Designing a minibinder against V-type ATP synthase subunit F

The target is bacterial V-type ATP synthase subunit F.

Target sequence: MNTFDIAIVGPRDAVIGFKALGLRALDVTDSNKAVQALYDLKAETVKGEDGEERPKYAIIFIIESLARAIPENDYRKLAAAALPAIIALPGPSGTTGFGITRLGQIVEKAIGSNILKAT

Starting binder sequence: SPSRKLSAKELRKAVAKLLAIIVEVMEAGKDGEGKEEKLAEIEDLAERIGISPKKARKLVAAFLDWIESN

Here is the predicted structure of the unmutated complex.
């Protein structure tokens, strides 16, 4: 069965729990490597039920501190297609006790647009 | 028609709705009331998008564990 996958990009501390549960995880701490990781994940395709190429991932999560460092031109290119949806998450080093509220705000903004930067 | 593929805009909106319901589960926590109903809704929506229900449940579990670690 050809289904969409889900990926997460960020430092080991942020991604290891997701990897342990079977999500595609990329251990990245550097913003230049984060941009490359996003392009690499976006470029991954699978054959759909009709034999046509489609994105492998429906959702790519990226830790917010890395997402903020992405140049605007790369944001526009990465966000050009409807999928994968690229969603910034608060990281463990940046938690203030408002992580759930901030995630909700990011998701709420993403409902209105197909862009990386929800904050 | 209900059997037709979702458009790109419909897929993006469905993914956002899926994430919104996951946030609701996170806000309620591991012991929150109505969790199983929301998980069922997550699974149904994931199927419509083309994300396996098993993968969607794993995502919820990962977020719940993440909250408890922070």
């Amino acid at each position: 069965m050809n289904t969409f996958d889900i990926a997460i990009v960020g430092p080991r501390d942020a991604v290891i729990g997701f990897k342990a549960l079977g999500l595609r995880a990329l251990d990245v701490t550097d913003s230049n490597k984060a941009v490359q990781a996003l392009y690499d994940l976006k470029a991954e395709t699978v054959k759909g039920e009709d034999g046509e190429e489609r994105p492998k991932y429906a959702i790519i999560f990226i830790i917010e501190s890395l997402a903020r460092a992405i140049p605007e031109n790369d944001y526009r290119k990465l966000a050009a297609a409807a999928l994968p949806a690229i969603i910034a998450l608060p990281g463990p080093s940046g938690t203030t006790g408002f992580g759930i509220t901030r995630l909700g705000q990011i998701v709420e903004k993403a409902i209105g647009s197909n862009i990386l930067k929800a904050t | 028609s209900p059997s037709r593929k979702l458009s790109a805009k419909e897929l993006r909106k469905a993914v956002a709705k899926l994430l919104a319901i996951i946030v609701e589960v996170m806000e309620a926590g591991k012991d929150g009331e109505g969790k199983e109903e929301k998980l069922a809704e997550i699974e149904d929506l994931a199927e419509r998008i083309g994300i396996s229900p098993k993968k969607a449940r794993k995502l919820v579990a990962a977020f719940l564990d993440w909250i408890e670690s922070n």

All structures and binding outcomes here are predictions from a modeled interface, not measurements.

1. What does M26I do to the starting binder, whose M26 in helix 1 rests against target L103? Result: The prediction is about level, so the starting design stays. I26 touches target I100 instead, and trading one hydrophobic partner for another seems to offer no advantage.

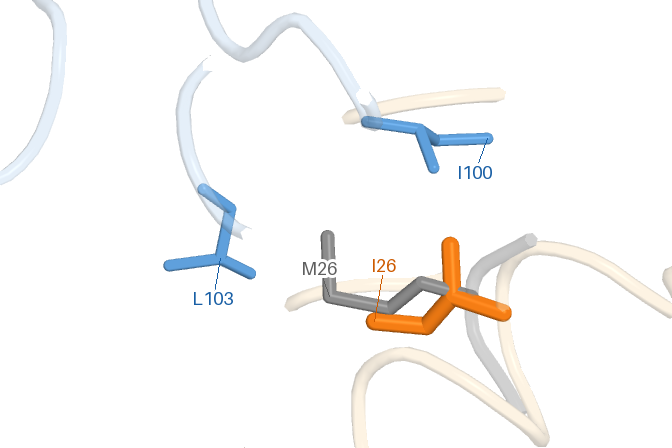
M26I beside target I100 and L103, with the old side chain in gray, the new one in orange and target residues in blue. These views use one predicted model apiece and draw its polar contacts as dashes; some don't hold up in repeat predictions, and the text doesn't count them.

2. In binder helix 3, L59 touches target I6 and F61, while F63 touches target F18, F61, L89 and L103. How does L59F+F63Y fare? Result: It comes out ahead in the prediction and becomes the best design so far. The binder shifts, and F59 adds target I8, F18 and L89 to the leucine's partners. Y63 keeps target F18 and L89 and hydrogen-bonds to the backbone of P90. A better-filled hydrophobic patch and an anchored hydroxyl could both help, though their effects cannot be separated here.

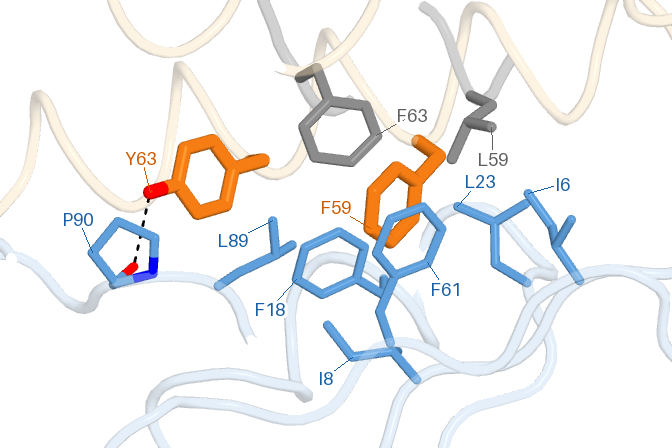
L59F+F63Y among target I6, I8, F18, L23, F61, L89 and P90.

3. Binder A20 touches target I115, and I51, in a binder loop, lies against target F4, I6 and A58. What comes of A20L+I51T? Result: The prediction hardly moves, and neither mutation is kept. L20 meets target L103. T51 gives up target I6 but keeps F4 and A58 and hydrogen-bonds to the F4 backbone, which may offset the lost packing.

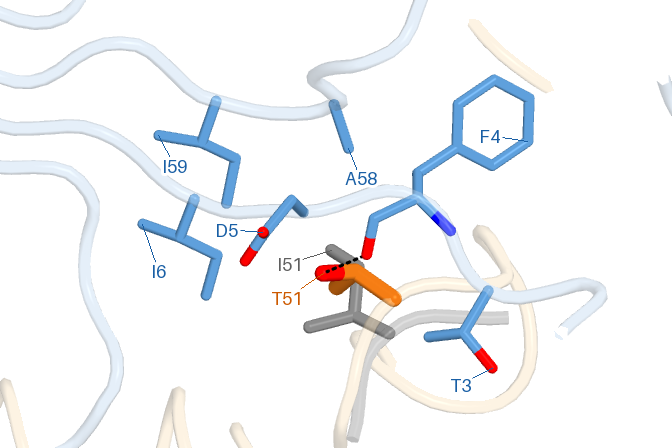
I51T near target F4, I6 and A58.

4. In the same loop, G50 makes backbone hydrogen bonds with target T3 and F4, and the S52 backbone bonds to target N2. What happens with G50M+S52Q? Result: This pair comes out far behind in the prediction and is dropped. Both new residues bond to the target F4 backbone and M50 touches N2, but the bonds to target T3 and N2 are gone. Glycine may permit a loop shape that other residues adopt poorly, although S52Q could share the blame.

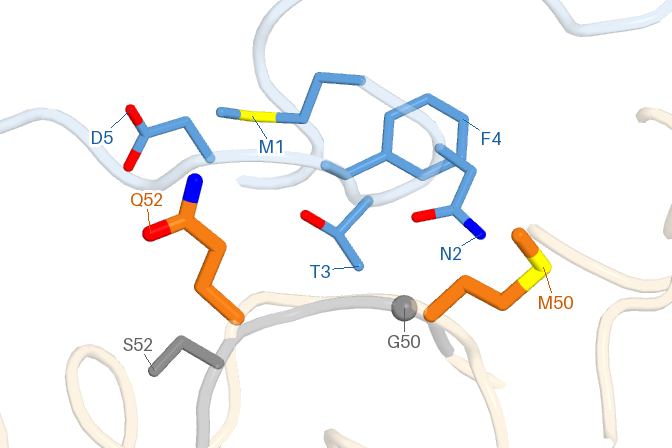
G50M+S52Q alongside target residues M1 to D5.

5. Binder R12 touches target A82, L19 touches target I59, F61, I87 and L103, and A62 touches target F18. Where does R12E+L19S+A62Q land? Result: It comes out ahead in the prediction, and all three mutations carry forward. E12 adds target A110, while Q62 adds target L21 and a hydrogen bond to the G17 backbone. S19 keeps only target I87, but binder L18 and I22 pick up target I59 and F61. The longer polar side chain at 62 may supply the gain while neighbors cover for the lost leucine, but no mutation is tested alone.

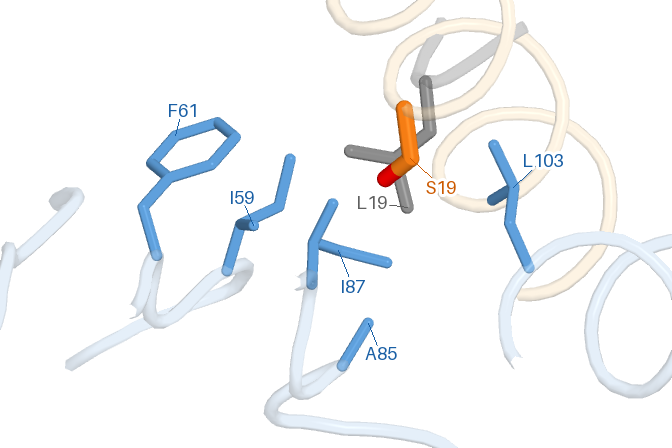
L19S among target I59, F61, A85, I87 and L103.

6. Binder L11 touches target F4 and L83, and I49 grazes target T3, F4 and A58. Binder K55 forms a salt bridge with target D5, lies along I6 and L23, and bonds to the G22 backbone. What does L11R+I49L+K55H do? Result: The prediction puts it far behind, and it is discarded. R11 loses target L83, and L49 stays marginal. H55 touches target L23 and bonds to the L21 backbone but makes no salt bridge. A shorter, mostly neutral histidine probably suits the target's aspartate poorly, and arginine may suit the hydrophobic site at 11 no better.

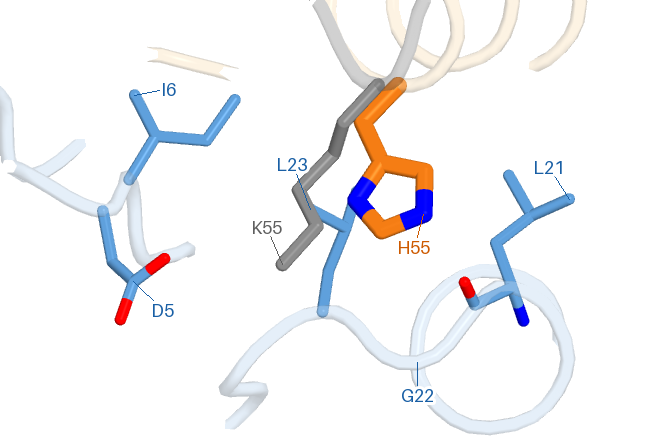
K55H near target D5, I6, L21, G22 and L23.

7. Binder V15 touches target I59 and L83, and A20 now only brushes the target. Binder W66 contacts target D13, A14 and P92 and bonds to the D13 backbone. How does V15L+A20Y+W66M compare? Result: It is roughly even in the prediction and is not adopted. L15 adds target A85, and Y20 settles against target L103 and L116. M66 touches target A14 and F18 without the hydrogen bond, so gains and losses may cancel.

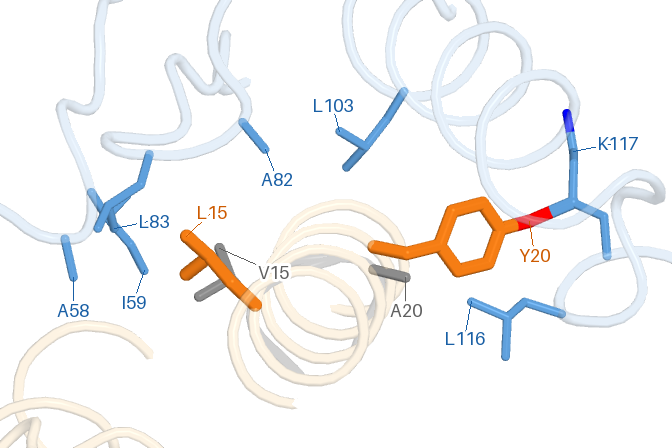
V15L+A20Y with target residues including I59, L83, L103 and L116.

8. Binder A16 sits against target V107, while Y63 contacts target I8, F18, I63 and L89 and bonds to the P90 backbone. What follows from A16E+Y63M? Result: The design comes out behind in the prediction and is set aside. E16 finds no lasting partner, and M63 retains only target F18 and L89. Either putting a charge beside a valine or removing the tyrosine's ring and hydroxyl could account for the decline.

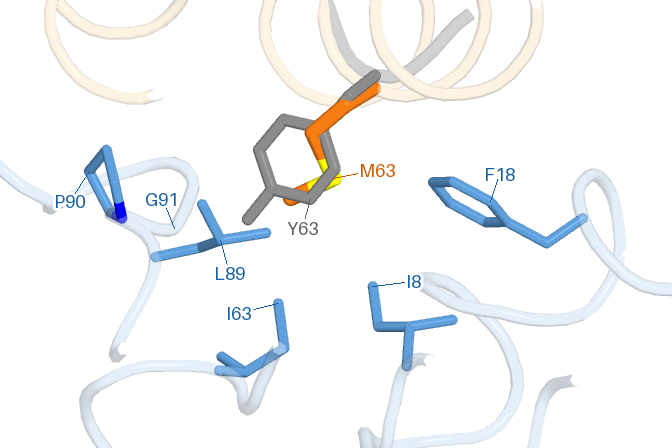
Y63M among target I8, F18, I63, L89 and P90.

9. What about W66K+N70I, where binder W66 lies against target D13, A14 and P92, and binder N70 also touches that proline? Result: The prediction is essentially unchanged, so the best design so far stands. K66 preserves the hydrogen bond to the target D13 backbone and touches A14 and F18, while I70 has no consistent contact. Together with round 7, this suggests that position 66 does not require tryptophan.

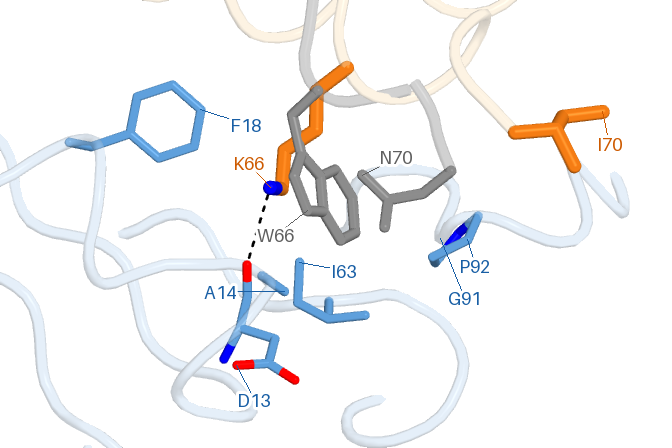
W66K+N70I near target D13, A14, F18 and P92.

10. Binder K13 in helix 1 leans on target I111. Does reversing its charge with K13E matter? Result: The two designs are about tied in the prediction, and K13 stays. E13 touches the same isoleucine, so the contact probably relies on the side chain's carbon stem more than on its charge.

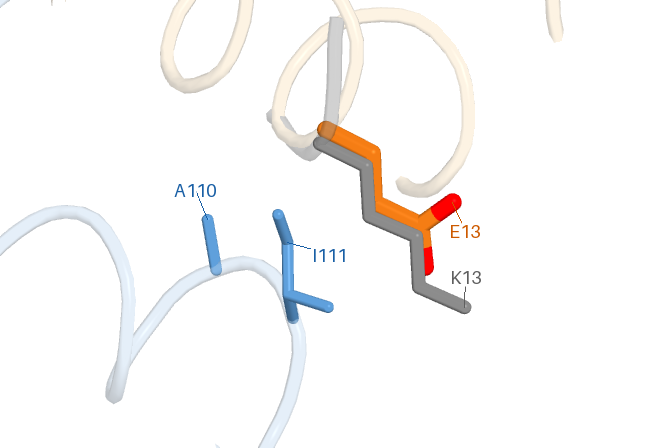
K13E beside target A110 and I111.

11. Binder F59 nestles among target I6, I8, F18, L23, F61 and L89. What does adding a hydroxyl through F59Y do? Result: It makes little predicted difference, and F59 remains. Y59 keeps most of the packing, trades target L89 for A7, and bonds to the backbones of target I6 and R24. Those bonds may only repay the cost of taking the hydroxyl out of water.

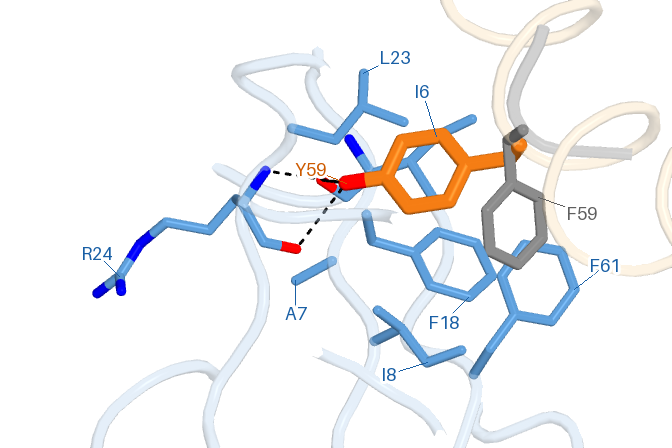
F59Y among target I6, A7, I8, F18, L23, R24 and F61.

12. Binder A20 lightly brushes target L103, V107 and L116. How does A20F perform? Result: It finishes about level in the prediction and is not kept. The ring lies against target L103, I115 and L116, yet the added contact brings no evident benefit. Leucine and tyrosine here also belonged to level designs, suggesting a tolerant position.

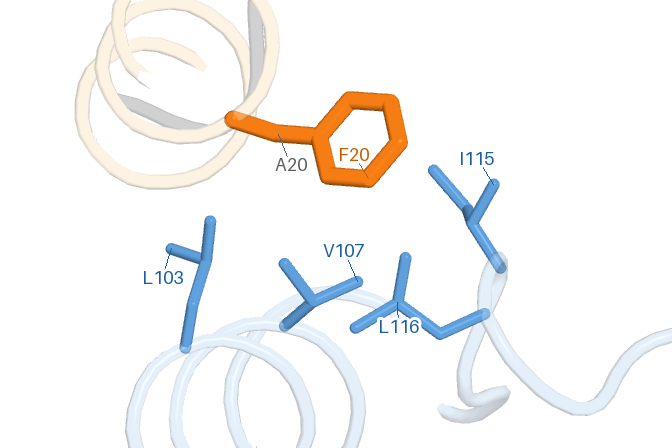
A20F near target L103, V107, I115 and L116.

13. Binder M26 now rests on target L89 and P90. What does M26I do in this setting? Result: It comes out ahead in the prediction and joins the best design so far. I26 has the same partners, while binder W66 regains target G91 and binder I67 regains target G91 and P92. The stiffer, branched side chain may help seat the end of helix 3. This mutation was neutral in round 1, when the position faced other target residues, so its value appears to depend on its surroundings.

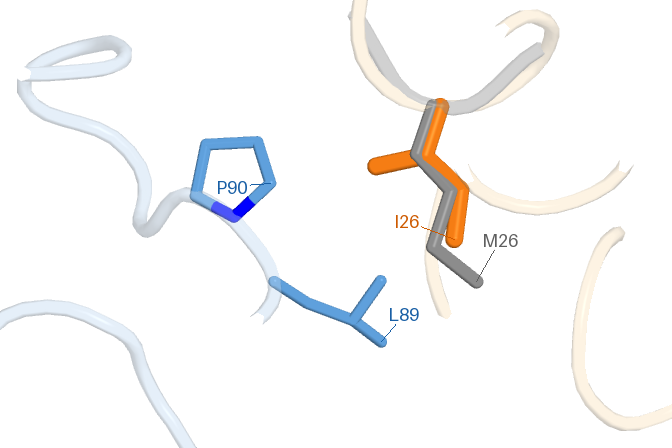
M26I beside target L89 and P90.

14. Binder I26 touches target L89 and P90, K58 touches target L21, and Q62 contacts target G17, F18 and L21 while bonding to the G17 backbone. How does I26L+K58F+Q62Y turn out? Result: In the prediction it comes out behind, and it is dropped. L26 loses target P90, F58 makes no stable contact, and Y62 keeps the packing without the hydrogen bond. Any of these losses could contribute.

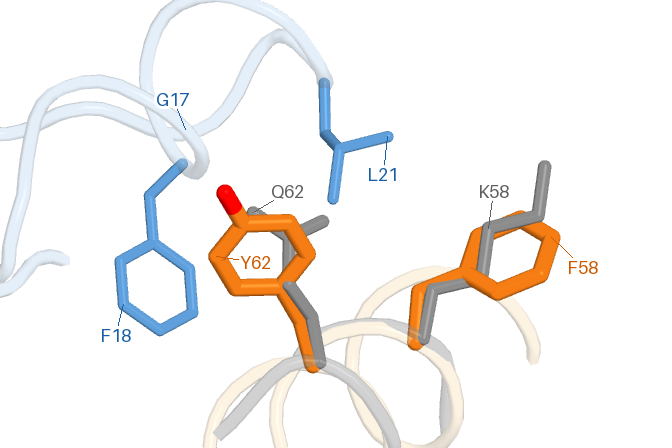
K58F+Q62Y near target G17, F18 and L21.

15. Binder E12 touches target A82, A16 touches target V107, and Y63 links the hydrophobic patch to the target P90 backbone. What is the effect of E12Q+A16L+Y63L? Result: The trio falls behind in the prediction and is not retained. Q12 keeps its partner, and L16 moves to target I106. L63 loses target I8, I63 and the P90 bond. As in round 8, this hints that tyrosine matters, but both rounds also replace A16 with something larger.

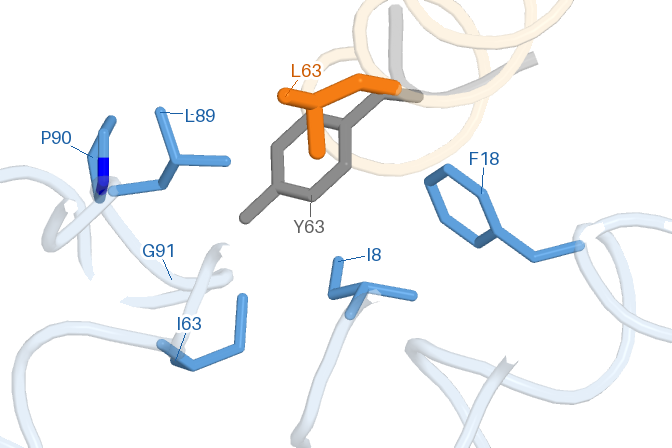
Y63L among target I8, F18, I63, L89 and P90.

16. Binder A40 in helix 2 has no regular partner on the target. What does A40E change? Result: The prediction stays much the same, and A40 is retained. E40 also makes no lasting contact, as expected for a position away from the interface.

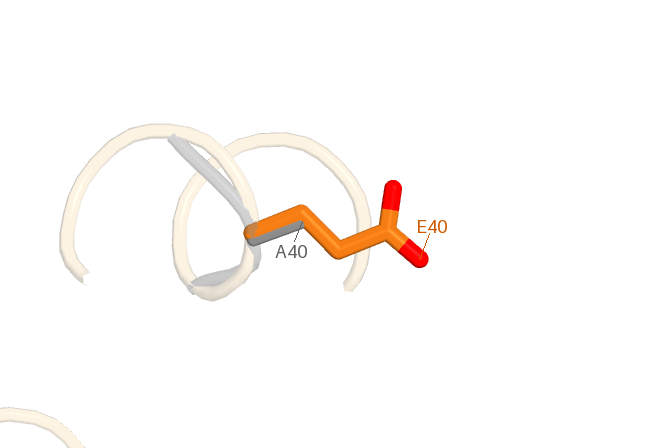
A40E, with no target residue near enough to be drawn.

17. Binder I26 rests on target L89 and P90, K55 pairs with target D5 and touches I6 and L23, and F59 fills the hydrophobic patch. How does I26Q+K55Y+F59L do? Result: It comes out far behind in the prediction and is rejected. Q26 only skims target L89, Y55 loses the salt bridge and merely grazes target L21, and L59 no longer reaches target I8 or L89. Weakening three sites together probably explains the large drop, though the share of each is unknown.

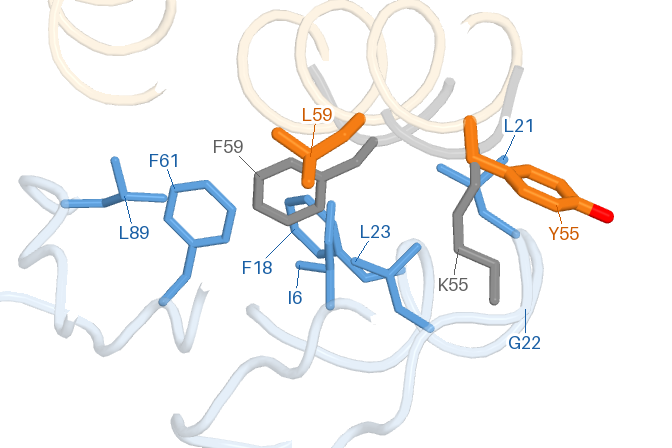
K55Y+F59L among target I6, F18, L21, L23, F61 and L89.

18. Near the end of binder helix 3, I67 lies against target G91 and P92. What happens with I67L? Result: The prediction is about even, and I67 stays. L67 touches the same residues, suggesting that either branching pattern fits.

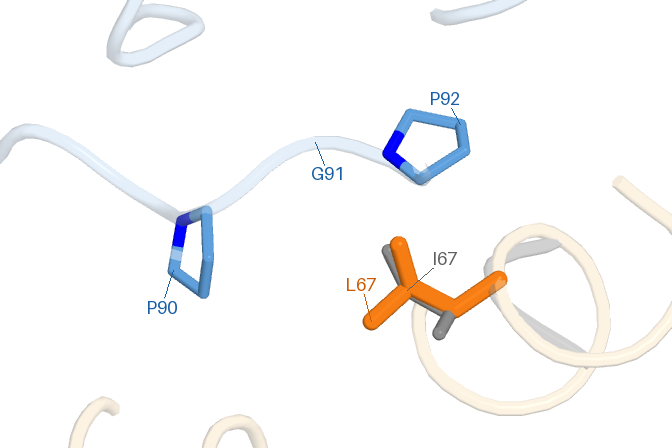
I67L beside target P90, G91 and P92.

The best design overall is that of round 13, which carries R12E+L19S+M26I+L59F+A62Q+F63Y. It comes out far ahead of the starting design in the prediction, and its interface is modeled with confidence.

Final binder sequence: SPSRKLSAKELEKAVAKLSAIIVEVIEAGKDGEGKEEKLAEIEDLAERIGISPKKARKFVAQYLDWIESN

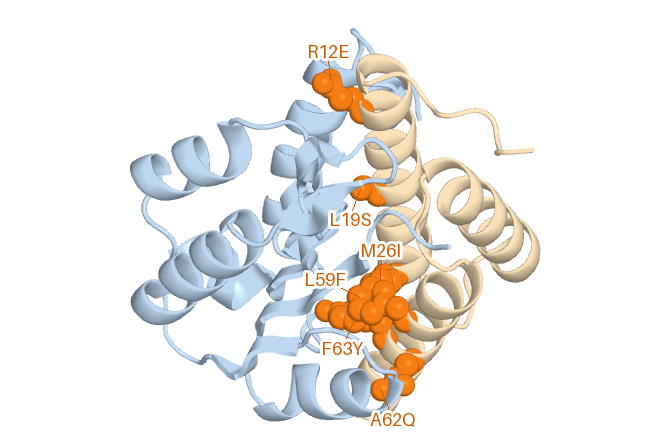
The final complex, with the target in pale blue, the binder in pale orange and side chains that differ from the start as orange spheres.

The predictions favor a binder whose helix 3 covers the target's hydrophobic patch around I6, I8, F18, F61 and L89 with aromatic rings: phenylalanine or tyrosine at binder position 59, and tyrosine at 63, where it can also bond to the target P90 backbone. Around this patch they favor polar anchors, with lysine at 55 for target D5, glutamine at 62 for the target G17 backbone, and a loop containing G50 and S52 that bonds to target residues N2 to F4. In helix 1, isoleucine at 26 is preferred to methionine once it faces target L89 and P90. That is the only gain traced to a single mutation, and the other preferences are inferred largely from combined changes.

The predictions argue against combinations that crowd the loop at binder position 50, remove the K55 salt bridge, replace the rings at 59 or 63 with aliphatic chains, give up the Q62 hydrogen bond or enlarge A16. Binder positions 13, 20, 40 and 67, and probably 66 and 70, tolerate the substitutions tried, but those substitutions bring no predicted advantage.